His59 projects from a helix of the target, an MqsR family type II toxin from Exiguobacterium, with Ile58, Ser62 and Asn63 close by. The binder is a 69-residue minibinder that meets this site with two helices. All structures here are computed, and every effect on binding comes from a calculation, not a measurement.

Target sequence: MVNDDNECSRSAKENAATSLVNKEVTSLEVFLEEIKTLIKSGKRRFVMRKDIRGHDYIHHLSNLGLTTIEEAWKEILQLESKHYFQGPEEDYKYQSQGKVIWVFKKNINETVTYIKLKIDPSSQQCVCLSFHEDYP

Starting binder: QSVRERFRERLESLLSAFEDQRRKRQRFQQAAQGGGDEEAVARARARFDRIMARQNEQIEKLARELEQQ

Each candidate edits the reference, the best binder so far, which at first is the starting design.

What does A17V do in the binder's first helix?

Result: Predicted binding is much weaker. Ala17 rests against the target's His59, and with valine no reliable complex is modelled. The branched side chain may not fit so close to the ring.

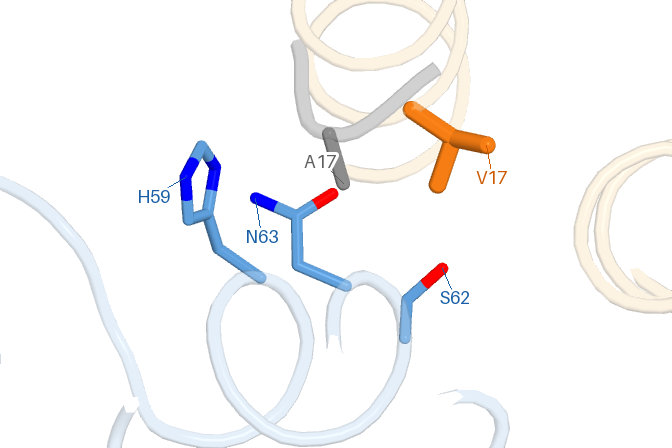
A17V beside target His59, Ser62 and Asn63, with the old side chain gray, the new one orange and the target's residues blue. Each close-up shows one of several predicted models, with close polar atoms joined by dashes; the discussion ignores those that don't recur across predictions.

How do S16H and K24R fare in the same helix?

Result: Predicted affinity is lower. Ser16 hydrogen-bonds to the target's His59, which the bulkier histidine only grazes. Arg24 keeps lysine's salt bridge to target Glu133, while binder Gln21 loses its hydrogen bond to the Asn63 backbone. The lost bonds may explain the drop, though neither edit is tested alone.

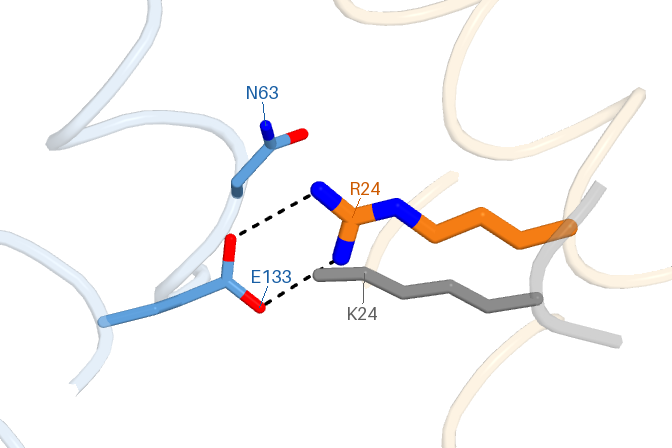
K24R with target Asn63 and Glu133.

What about K24N with R47T, one in each helix?

Result: The predicted effect is strongly negative, and the binder's placement becomes uncertain. Lys24 pairs with the target's Glu133, while Arg47 lies against Glu110 and hydrogen-bonds to Thr111 and the Asn109 backbone. Shorter, neutral side chains probably serve these acidic spots poorly.

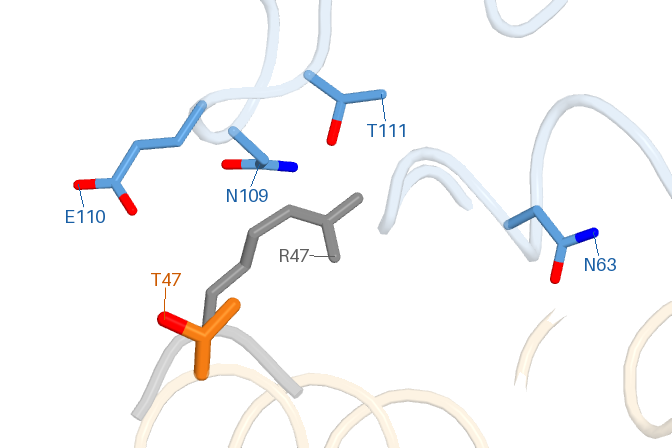
R47T near target Asn109, Glu110 and Thr111.

How does A17N compare with the reference?

Result: It is predicted to be highly deleterious, with no trustworthy binding arrangement. Asparagine offers hydrogen bonds but probably needs more room than alanine occupies against the target's His59.

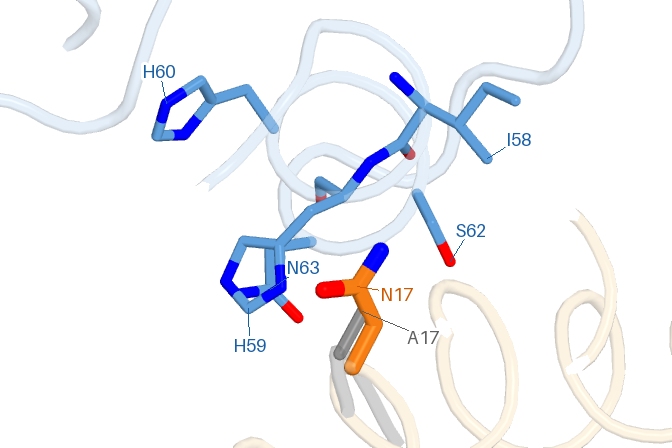
A17N among target Ile58, His59, Ser62 and Asn63.

What happens when A17V is paired with D20E?

Result: Predicted binding is far weaker, and no clear complex emerges. Ala17 and Asp20 both contact the target's His59, the latter through a hydrogen bond. Valine alone is already very costly, so the longer acid's own effect is unknown.

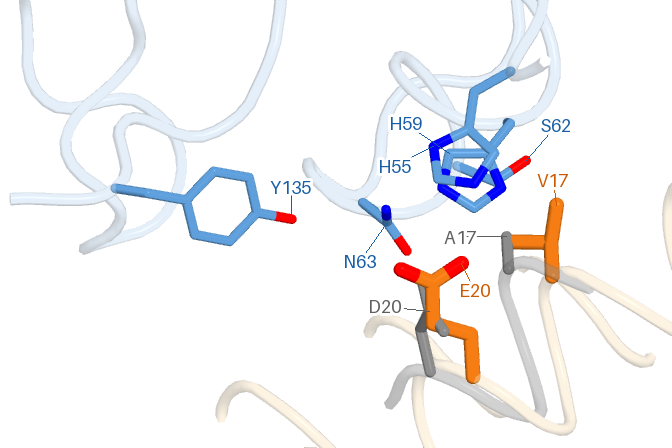
A17V and D20E near target His55, His59 and Asn63.

And A17T on its own?

Result: Predicted affinity is much lower, again without a dependable fit. Threonine branches like valine, and its hydroxyl apparently cannot make up for the added bulk against the target's His59.

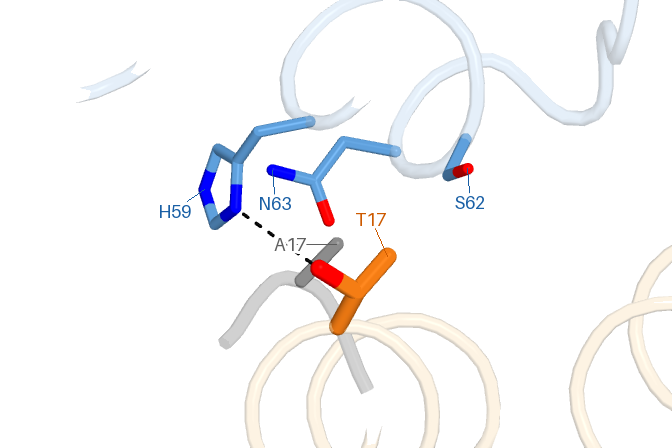
A17T with target His59, Ser62 and Asn63.

What follows from R47K in the second helix?

Result: Predicted binding is stronger, and this candidate becomes the reference. Lysine stays against the target's Glu110, keeping a positive charge there, but gives up arginine's hydrogen bonds to Asn109 and Thr111. Those bonds seem dispensable, although the contacts do not explain the gain.

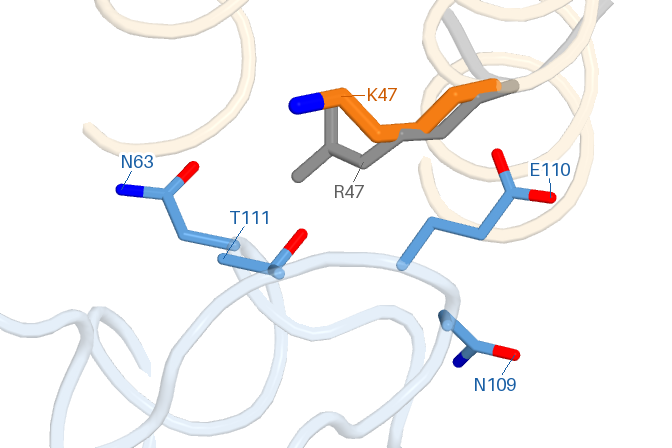
R47K beside target Asn109, Glu110 and Thr111.

How do K24Y and Q58T work together?

Result: The pair is predicted to be severely deleterious, leaving the docking unresolved. Tyrosine cannot replace Lys24's salt bridge to the target's Glu133, and threonine may not reach target Thr67 as Gln58 does. Either could be responsible.

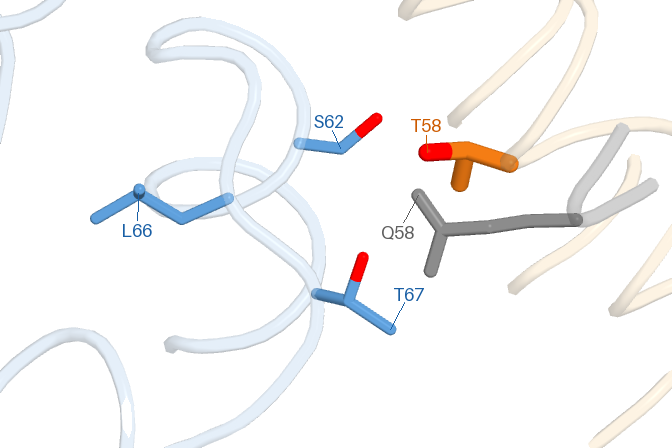
Q58T near target Ser62, Leu66 and Thr67.

What comes of A17H with K47Y?

Result: Predicted affinity falls sharply, and no convincing complex forms in the model. In the reference, Ala17 touches the target's His59 and hydrogen-bonds to it through its own backbone. A ring could crowd that contact, while tyrosine removes the positive charge beside target Glu110.

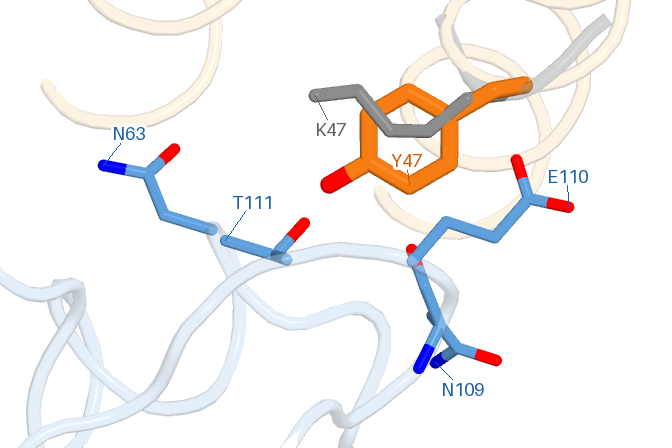
K47Y with target Asn109, Glu110 and Thr111.

What do R10F and K47E do?

Result: Their predicted effect is heavily negative, with the binder's position in doubt. Arg10 lies along the target's Ile58, where a rigid ring may fit less well than a flexible chain. Glutamate in place of Lys47 could also repel target Glu110.

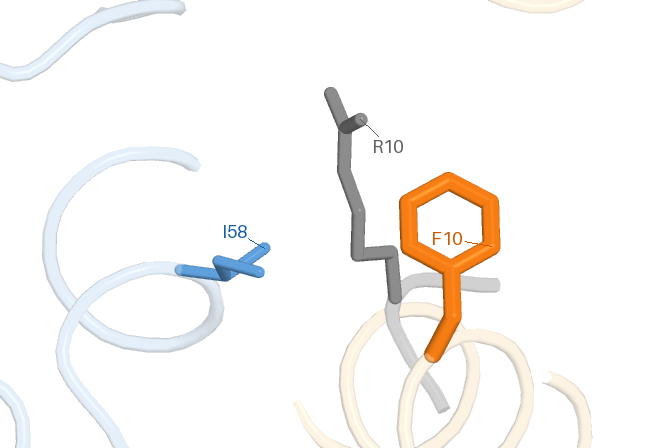
R10F next to target Ile58.

How about L14I with Q21G, both in the first helix?

Result: Predicted binding is much weaker, and the model offers no credible placement. Isoleucine reshapes Leu14's contact with the target's Ile58. Glycine removes the amide that hydrogen-bonds to the side chain and backbone of target Asn63, and may also loosen the helix.

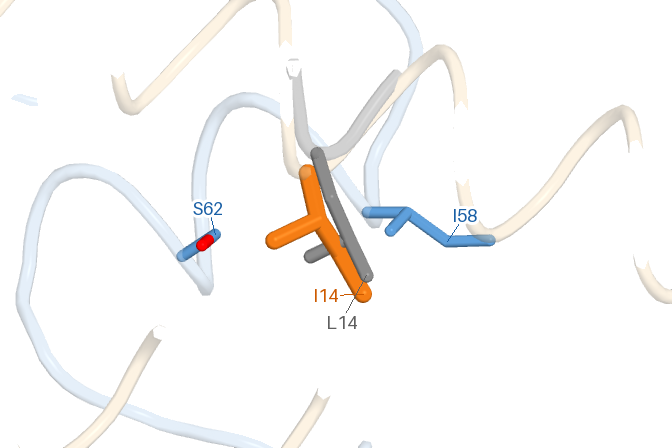
L14I with target Ile58 and Ser62.

What is the effect of D20T with Q58D?

Result: Predicted affinity is much higher, and both edits enter the reference. Asp58 keeps glutamine's contact with the target's Thr67 and adds a hydrogen bond, a natural pairing of carboxylate and hydroxyl. Asp20 by now hydrogen-bonds to target Asn63, whereas Thr20 only brushes it and His59.

Elsewhere, binder Ala17 gains contact with target Ser62 and binder Ile51 with Asn109, while binder Gln55 loses its bond to Asn63. The binder may be seated better, but the credit cannot be divided between the edits.

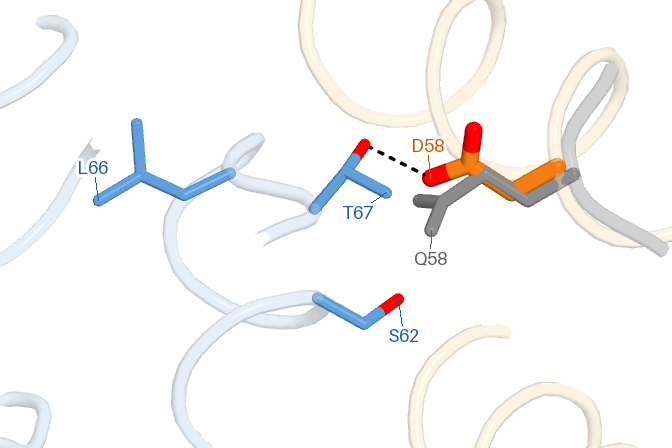
Q58D beside target Ser62, Leu66 and Thr67.

What happens with I51A and Q55E in the second helix?

Result: Together they are predicted to be very deleterious, and the complex is no longer well defined. Alanine probably cannot cover the target's Gly65 and Asn109 as Ile51 does. Gln55 hydrogen-bonds to the side chain and backbone of target Ser62, and glutamate lacks the donor group that a backbone carbonyl needs.

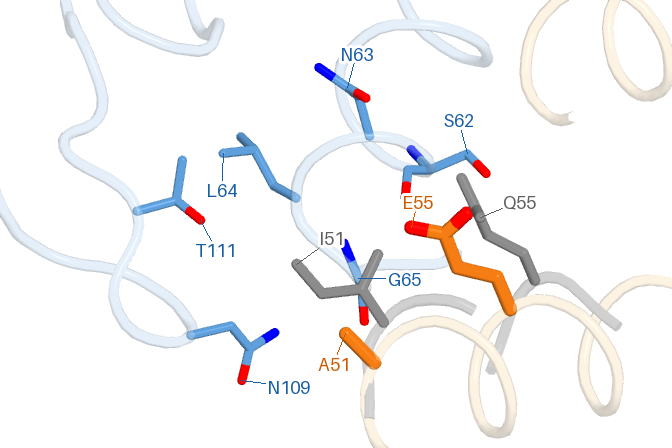
I51A and Q55E near target Ser62, Gly65 and Asn109.

How do F7L and M52Q, one in each helix, compare?

Result: The predicted effect is positive, so the reference takes on both. Neither position touches the target consistently, before or after. The contacts give no explanation, though a change in how the binder's helices settle is possible.

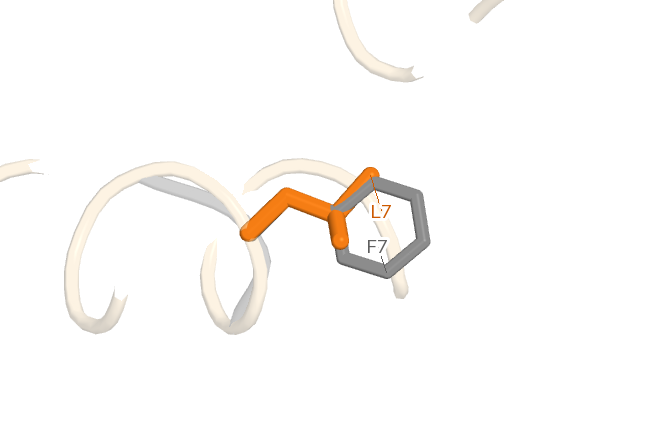
F7L, with no target residue close enough to be drawn.

What does A17Q do in this reference?

Result: Predicted binding is far weaker, with no reliable docking. Ala17 now nestles against the target's His59, Ser62 and Asn63, and even a flexible glutamine seems too large for that space.

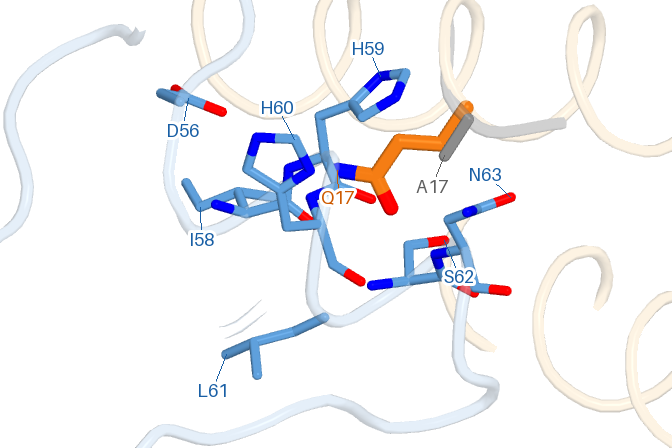
A17Q among target His59, Ser62 and Asn63.

And L14H with Q21H?

Result: The pair is predicted to be deleterious. His14 still leans on the target's Ile58, but His21 hardly reaches target Asn63 and loses glutamine's hydrogen bonds. Binder Ala17 also parts from Ser62 and Asn63. New contacts from binder Thr20 to Asn63 and Ile51 to Leu64 apparently do not compensate.

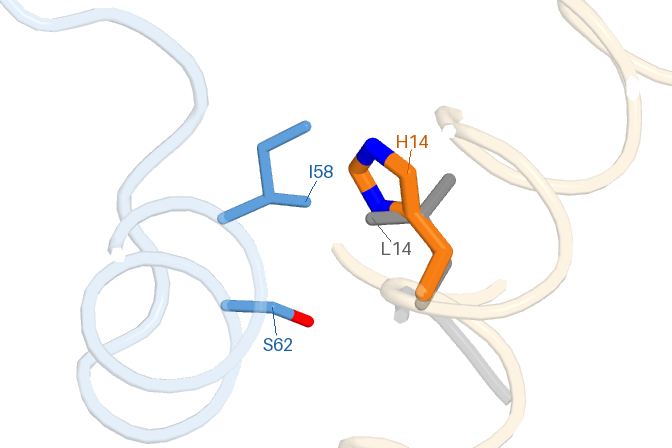
L14H with target Ile58 and Ser62.

What results from K47H with I51T?

Result: Predicted affinity is much lower, and the binder's orientation is unclear. Histidine, mostly uncharged, replaces lysine beside the target's Glu110, and threonine offers less nonpolar surface to Gly65 and Asn109 than isoleucine. Both may contribute.

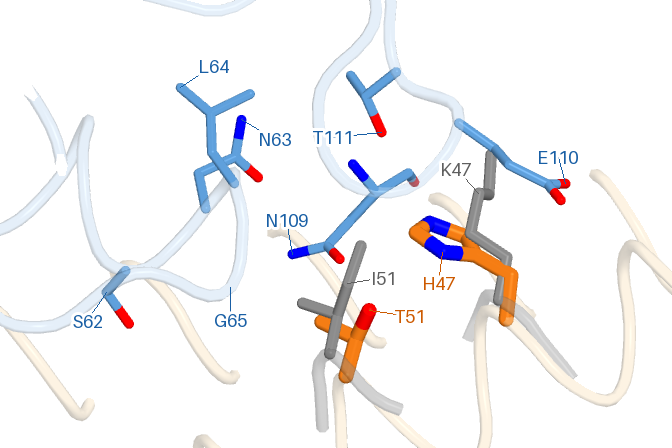
K47H and I51T near target Gly65, Asn109 and Glu110.

The best design overall carries F7L, D20T, R47K, M52Q and Q58D. Its interface is modelled with confidence, and its predicted binding is much stronger than that of the start.

Final binder: QSVRERLRERLESLLSAFETQRRKRQRFQQAAQGGGDEEAVARARAKFDRIQARQNEDIEKLARELEQQ

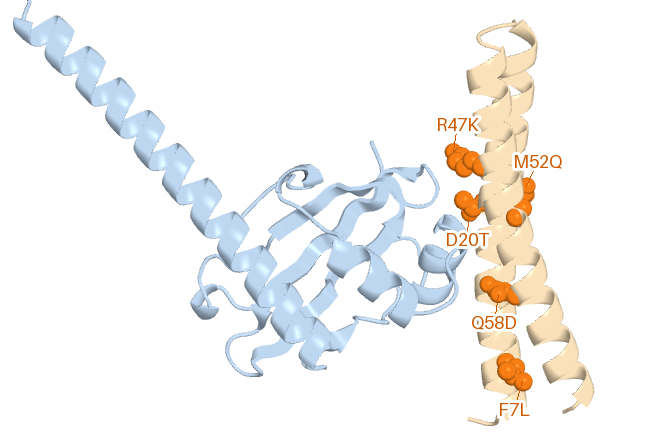
The whole final complex, with the target pale blue, the binder pale orange and side chains that differ from the start as orange spheres.

So what does this target want from a binder? Most clearly, the predictions favor alanine at binder position 17, close against the target's His59, Ser62 and Asn63. Every larger residue tried there, polar or not, brings a large predicted loss. Around it, binder Arg10, Ser13 and Leu14 cover target Ile58, and compact or amide side chains supply hydrogen bonds: Ser13 to target Asp56, Ser16 to His59 and Gln21 to Asn63.

Toward the target's acids, the predictions favor positive charge: binder Lys24 at Glu133, Arg54 at Glu71 and, at Glu110, Lys47 in preference to arginine. The second helix also uses nonpolar Ile51 over target Gly65 and Asn109, the Gln55 amide at Ser62, and Asp58 at Thr67, the last favored together with Thr20.

Beyond bulk at 17, the predictions argue against removing the positive charge at 24 or 47, shrinking Ile51, or replacing the amides at 21 and 55. These last cautions are less certain, because each rests on edits made in pairs.